# Mutating a minibinder against DnaJ

The site's only phenylalanine sat on a strand, between a leucine and an arginine, in a stretch rich in basic side chains. It belonged to the target, the gammaproteobacterial chaperone protein DnaJ (HSP40), a co-chaperone of DnaK.

Target sequence: MFVQVSVRQHAIFERDGANLHCDVPISFTTAALGGEIDVPTLDGRVRLKVTPECQTGKLFRLRNKGVKPVRGGAVGDLICRVTVETPVKLTDRQKELLRELEETMSDGDSHSPKQKSWFDGVKNFFDDIKK

Starting design, a 76-residue minibinder: SRRRRYYNFDDFLRDLRRRILRKLRRRGLRVPSDRELDRMMDDFLDDYAEPWGVDDQADRDLDHAADDFIERYYGQ

Predicted complex (target, then binder):
């Protein structure tokens, strides 16, 4: 049994004044399709609604789930930053499904606009150094 | 190109309230009084994560939050 709340901060939460911050990894399927995930707070669990096509770096606020400041003031918030995790240790079946999914995405420019933008930039960089 | 991060939680709450009322009227559902809606929204937001920061999904986020609110209190 721990005396948790007042001193435990660093496994999940980082403190910034009255606010708490955490990074919340989500599966890539949840990011693409949307869904719900449980996020811990000092007061228990809260369900985070993830809308479809969620990107890494999206922020969410859970109001009043921070801490009381040492010198008084209002209780702060919990700020969650979402990261999309690429799955590891894939089975052969999972690899097959991913390859099939990739085949359905023949217009990569419309499904992966950030990748396209990066590739265009790389091409321009090499074109520019041809002197 | 990214928009600036001047979106704050009061803007989200105001826009969410407006979206909820619009959806209730459009669906022919009972529209609560201002006091009742304030209480319902406070209860809803106690365990609902509000999106923060500007991105191109803000309208979608508001729409989904309003639908979740209505599902919770009206069952659709």
């Amino acid at each position: 049994m721990f005396v948790q709340v007042s001193v435990r901060q660093h496994a999940i939460f980082e403190r910034d004044g009255a606010n708490l911050h955490c990074d919340v990894p989500i599966s890539f399927t949840t990011a693409a399709l949307g869904g719900e995930i449980d996020v811990p707070t000092l007061d228990g669990r809260v369900r985070l609604k993830v809308t479809p096509e969620c990107q890494t770096g999206k922020l969410f606020r859970l109001r009043n789930k921070g801490v009381k400041p040492v010198r008084g003031g209002a209780v702060g918030d919990l700020i969650c930053r979402v990261t999309v995790e690429t799955p590891v240790k894939l089975t052969d079946r999972q690899k097959e499904l991913l390859r099939e999914l990739e085949e359905t995405m023949s217009d990569g420019d419309s499904h992966s606009p950030k990748q396209k933008s990066w590739f265009d930039g790389v091409k321009n960089f090499f074109d520019d150094i041809k002197k | 190109s990214r928009r600036r991060r001047y979106y704050n939680f009061d803007d989200f709450l105001r826009d969410l309230r407006r979206r909820i009322l619009r959806k209730l009227r459009r669906r022919g559902l009972r529209v609560p009084s201002d006091r009742e809606l304030d209480r319902m929204m406070d209860d809803f937001l106690d365990d609902y994560a509000e999106p923060w920061g500007v991105d191109d999904q803000a309208d979608r986020d508001l729409d989904h939050a309003a639908d979740d609110f209505i599902e919770r209190y009206y069952g659709q």

All structures and binding effects described here were computed, and none was measured at the bench. Residues belong to the binder unless identified as the target's.

## H64→A

H64→A was a predicted gain for binding. The starting design could not be placed reliably on the target, whereas this candidate could, with A64 in helix 3 just grazing target K49 and T51. A small side chain probably let the helix settle there. The candidate became the working design.

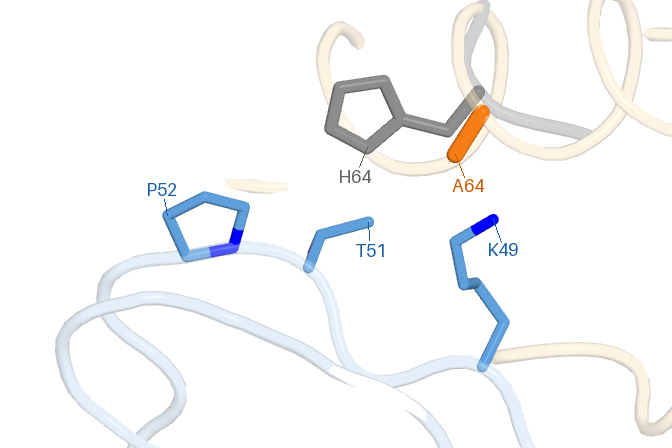
H64→A beside target K49, T51 and P52, with the old side chain gray, the new one orange and target residues blue. Throughout, dashed lines are the polar contacts of just the one model drawn; the text follows the consensus of the predictions, so the two can differ.

## F9→Y + V31→I + E50→F + Q57→N

With these mutations, the modelled complex appeared less stable than the working design's. Previously, F9 had rested on target R61 and I79, loop residue E50 had formed salt bridges with target R61 and R63, and Q57 had hydrogen-bonded to target E53 and K58. V31 had no steady partner. No dependable pose emerged to show which change mattered.

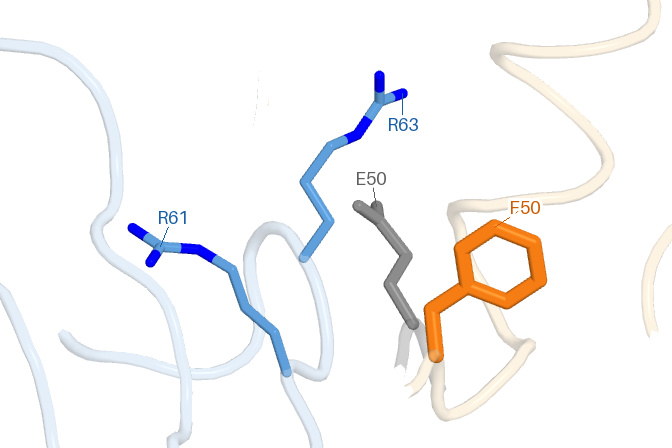
E50→F with target R61 and R63.

## E50→I + R60→L + A64→E

This set seemed to leave predicted affinity lower, and the pose became uncertain. It removed the charges that paired E50 with target R61 and R63, and R60 with target E53. It also put a larger side chain back at position 64. Any of these could have contributed.

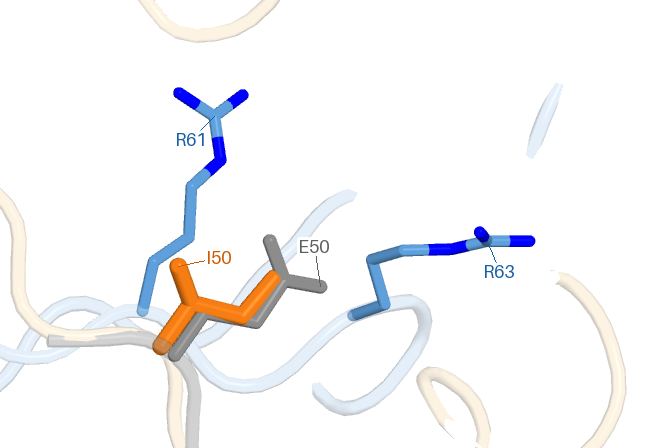
E50→I with target R61 and R63.

## D47→N + E50→A + P51→A + R60→S

The combination was a computed loss for binding. A50 kept the backbone hydrogen bond to target R61 but lost glutamate's packing and salt bridges. S60 let go of target T51 and E53, and N47 lost a faint contact. A51 still lay against target F60 and added target K58, while D46 paired with target R63, apparently too little compensation.

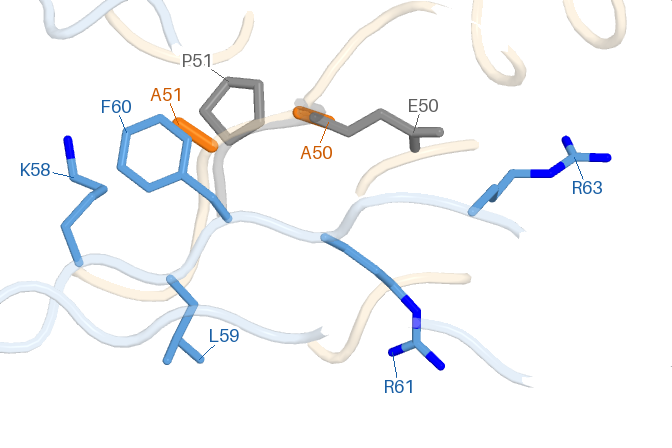
E50→A + P51→A along target K58 to R61 and R63.

## E50→Y + P51→N

Carrying this pair, the predicted complex looked less stable than the working design's, and its geometry was unresolved. Tyrosine could not reproduce E50's salt bridges, and asparagine replaced the proline ring that had leaned on target F60. Losing proline's rigidity may also have loosened the loop.

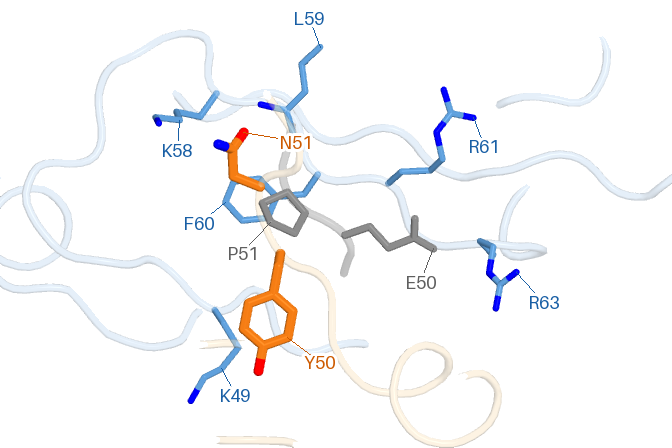
E50→Y + P51→N near target F60, R61 and R63.

## R5→Q + D42→M + L45→E + E50→D

These mutations appeared to leave predicted affinity far lower, with no trustworthy pose. R5 had no lasting contact, but the others had all engaged target R63: D42 and E50 through salt bridges, L45 through packing. Disturbing so much around one arginine plausibly accounted for the drop.

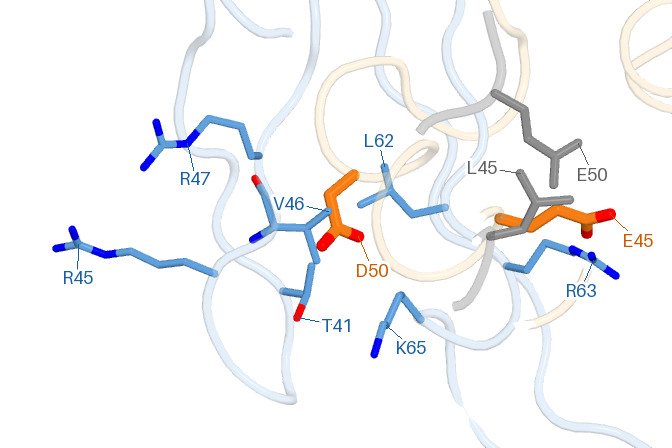
E50→D + L45→E, laid onto the earlier design's pose, near target R47, L62, R63 and K65.

## L13→E + E50→Q + W52→V + Q57→N

This set was a modelled gain for binding and entered the working design. In helix 1, L13 had only brushed target R61, whereas E13 formed salt bridges with target R61 and R63. Q50 gave up those same pairings but kept its backbone bond, so the charge had in effect moved to another position.

V52 preserved the backbone bond to target L59 and extended its packing to target F60 and R61, consistent with valine's preference for strand-like geometry. N57 shifted its hydrogen bonds to target T51 and the backbone of target P52, and D55 paired with target K58. No single mutation could be credited.

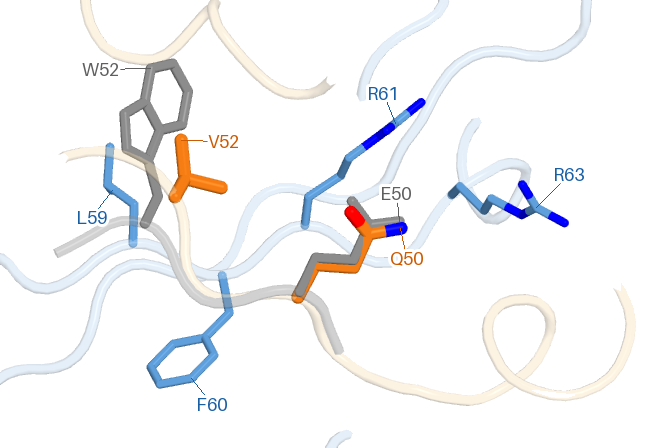
E50→Q + W52→V against target L59, F60, R61 and R63.

## F9→A + L45→W + D47→V + P51→Y

The computed complex appeared far less stable than the working design's, and the binder found no clear placement. Bulky rings replaced L45 and P51, which had fitted against target R63 and F60 respectively, so crowding was a possible cause. F9's ring and the lightly engaged D47 disappeared at the same time.

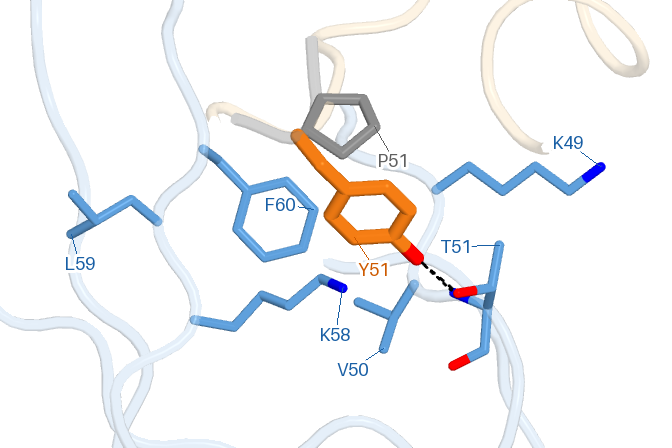
P51→Y near target K49, T51, K58 and F60.

## F9→G

F9→G seemed to leave predicted affinity about where it was. The ring had covered target R61 and I79, while glycine scarcely reached the arginine. Q50 also lost its packing, and D68 approached the like-charged target E36. The ring was apparently dispensable here, although the working design kept it.

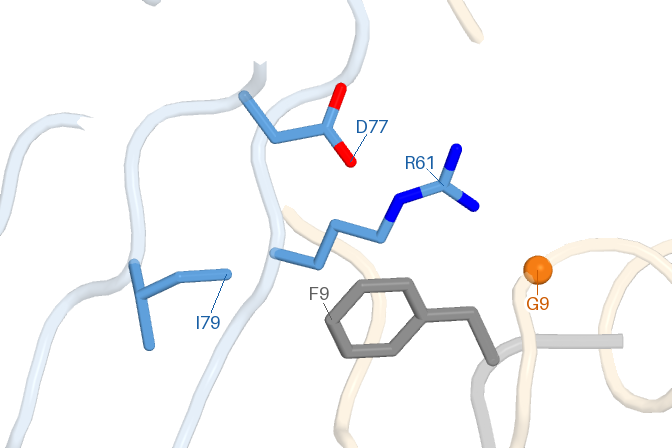
F9→G with target R61, D77 and I79.

## R17→K + A58→H

The pair was a predicted gain for binding and was carried forward. Neither position held a steady target contact before or after. Elsewhere, P51 gained packing against target K58 and R60 lost packing against target P52. These shifts did not explain the result.

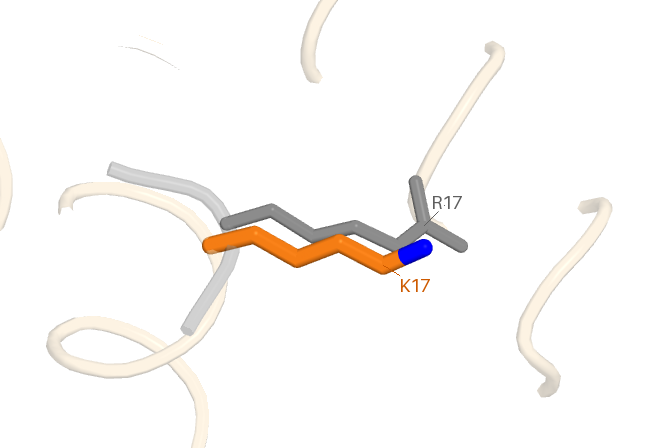
R17→K, with no target residue near enough to draw.

## R30→P + D42→N + D56→P

With these mutations, the modelled complex looked less stable than the working design's. N42 still hydrogen-bonded to target R63 but lacked the charge for a salt bridge, and P51 slipped off target K58. The lost charge was a plausible cause, though the prolines, neither of which engaged the target, may have reshaped their loops.

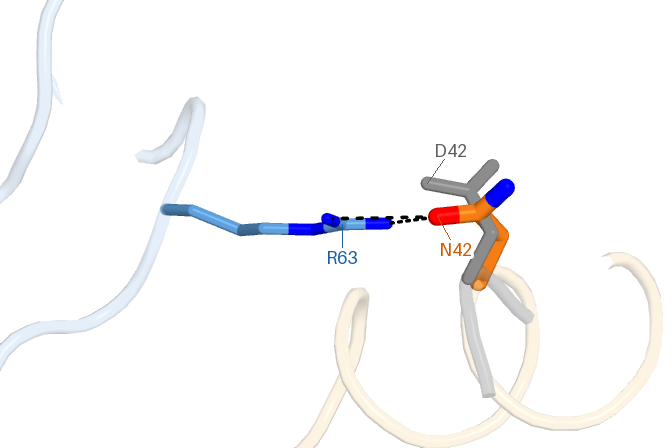
D42→N with target R63.

## E13→L + R60→I

This pair appeared to leave computed affinity far lower, without a reliable pose. E13 had paired with target R61, and R60 with target E53 while also bonding to the backbone of target P52. Hydrocarbon side chains could supply none of these interactions, so separate parts of the interface probably weakened together.

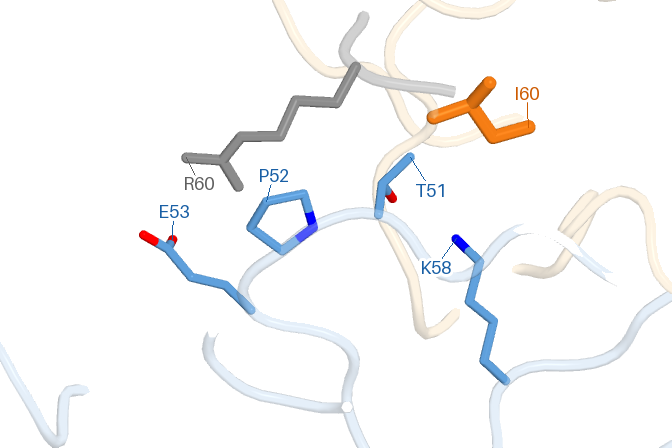
R60→I, laid onto the earlier design's pose, with target T51, P52, E53 and K58.

## D46→Q + R60→L + D68→N

The set was a predicted loss for binding. Q46 traded a salt bridge with target R63 for a hydrogen bond to target N64. L60 still touched target T51 but lost arginine's polar contacts, and N68 released target K49. Neutral replacements seemed poor substitutes for these charge pairs, at least collectively.

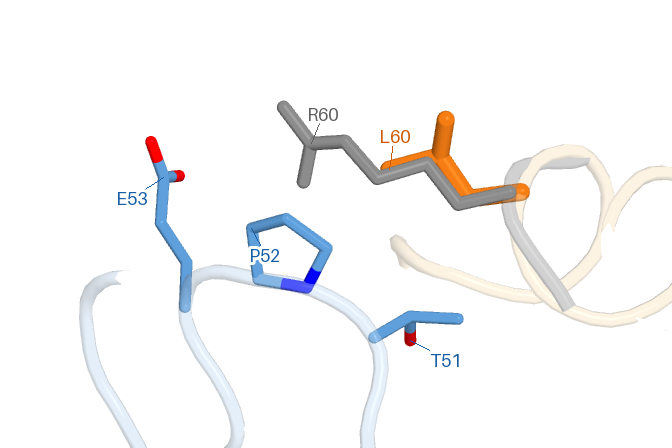
R60→L with target T51, P52 and E53.

## R2→L

Carrying R2→L, the computed complex appeared about as stable as the working design's. Neither side chain made a persistent target contact from the N-terminal loop, and the mutation was not retained at this step.

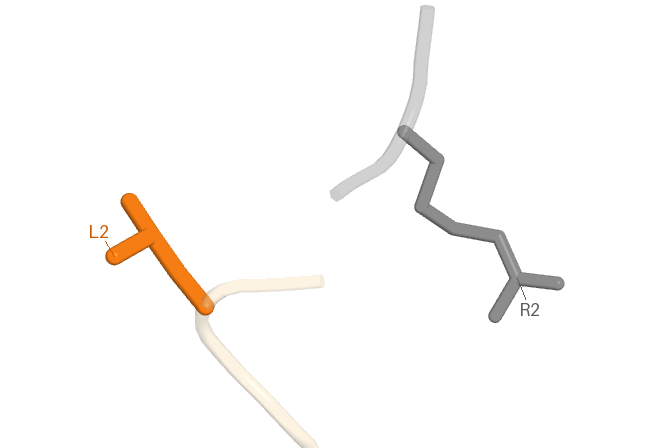
R2→L, with the old binder laid onto the new pose and no target residue near enough to draw.

## Q50→F + V52→W + A64→H

These mutations seemed to leave predicted affinity far lower, and the pose was no longer well defined. Q50 and V52 had lain along target L59 to R61, with A64 close to target K49 and T51. Every replacement added bulk. W52 had been compatible with a clear pose earlier, which cast more suspicion on F50 and H64.

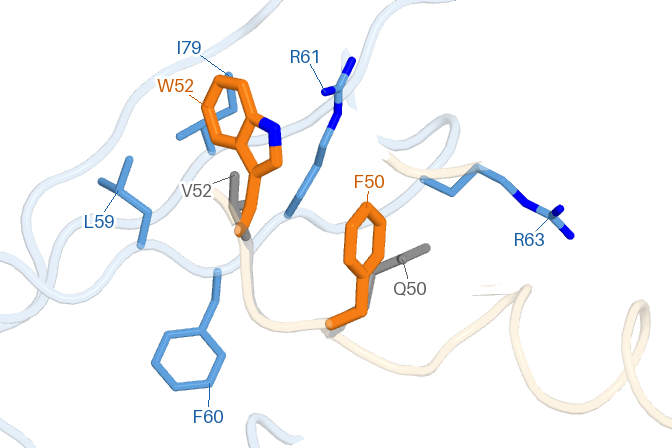
V52→W + Q50→F near target L59, F60, R61 and R63.

## D47→L + P51→D + D61→W + D68→F

This combination was a large modelled loss for binding and yielded no credible placement. It removed the acids that paired D61 with target K58 and D68 with target K49, along with the marginal D47. It also put a charge where proline had met target F60, probably an unfavorable setting for aspartate.

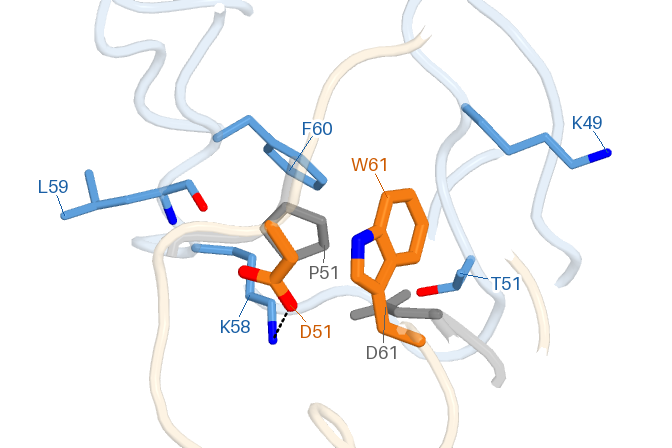
P51→D + D61→W near target K49, T51, K58 and F60.

## E13→P + D42→N + Q50→F + V52→A

The predicted complex appeared far less stable than the working design's. P13 and N42 lost the salt bridges to target R61 and R63 respectively, and proline may have distorted helix 1. F50 moved its packing to target R63, which L45 no longer touched, while A52 reached only target L59. The loop's backbone bonds survived, suggesting that they needed side-chain support.

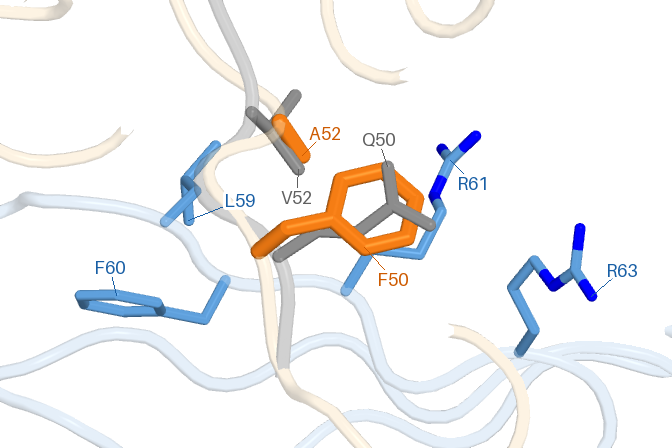
Q50→F + V52→A with target L59, F60, R61 and R63.

## R2→L + Y7→K + E71→K

This set seemed to leave predicted affinity higher and was kept. L2 now nestled against target N19, D77 and I79, R5 paired with target D16, and Y6 met target L59. Positions 7 and 71 had no steady contact before or after. Since R2→L alone had been neutral, one or both lysines may have helped the N-terminus settle.

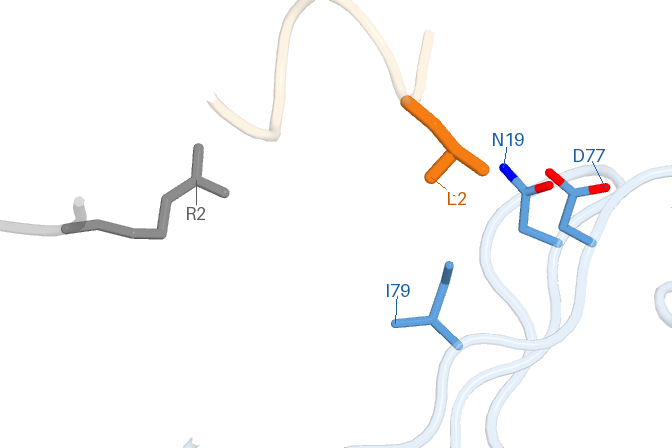
R2→L, with the old binder laid onto the new pose, beside target N19, D77 and I79.

## The final design

The last candidate was the best overall, with far better predicted binding than the start. It carried R2→L + Y7→K + L13→E + R17→K + E50→Q + W52→V + Q57→N + A58→H + H64→A + E71→K.

Final sequence: SLRRRYKNFDDFERDLKRRILRKLRRRGLRVPSDRELDRMMDDFLDDYAQPVGVDDNHDRDLDAAADDFIKRYYGQ

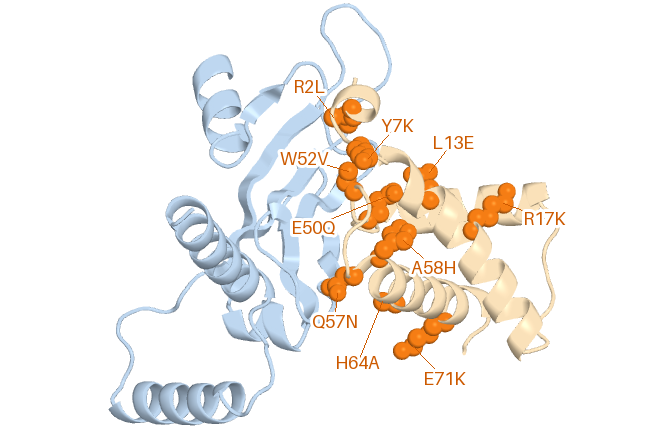
The final complex, with the target pale blue, the binder pale orange and side chains that differ from the start as orange spheres.

## What this target wanted from a binder

The predictions favored a loop whose backbone, at positions 50 and 52, bonded to target R61 and L59, with compact, nonpolar A49, P51 and V52 around target F60. Glutamine served at position 50 in designs where E13 supplied the negative charge.

Around that loop, they favored acids facing the target's basic residues: E13 at target R61 and R63, D42 and D46 at target R63, D55 and D61 at target K58, and D68 at target K49. R60 provided the reverse pairing with target E53, N57 hydrogen-bonded to target T51, and L45 packed against target R63. L2, R5 and Y6 extended the interface.

The predictions disfavored removing those charges without replacement, placing aromatic rings at position 50, replacing P51 and enlarging A64. Only the preference for alanine over histidine at position 64 was isolated, so the other warnings remained inferences from combined mutations.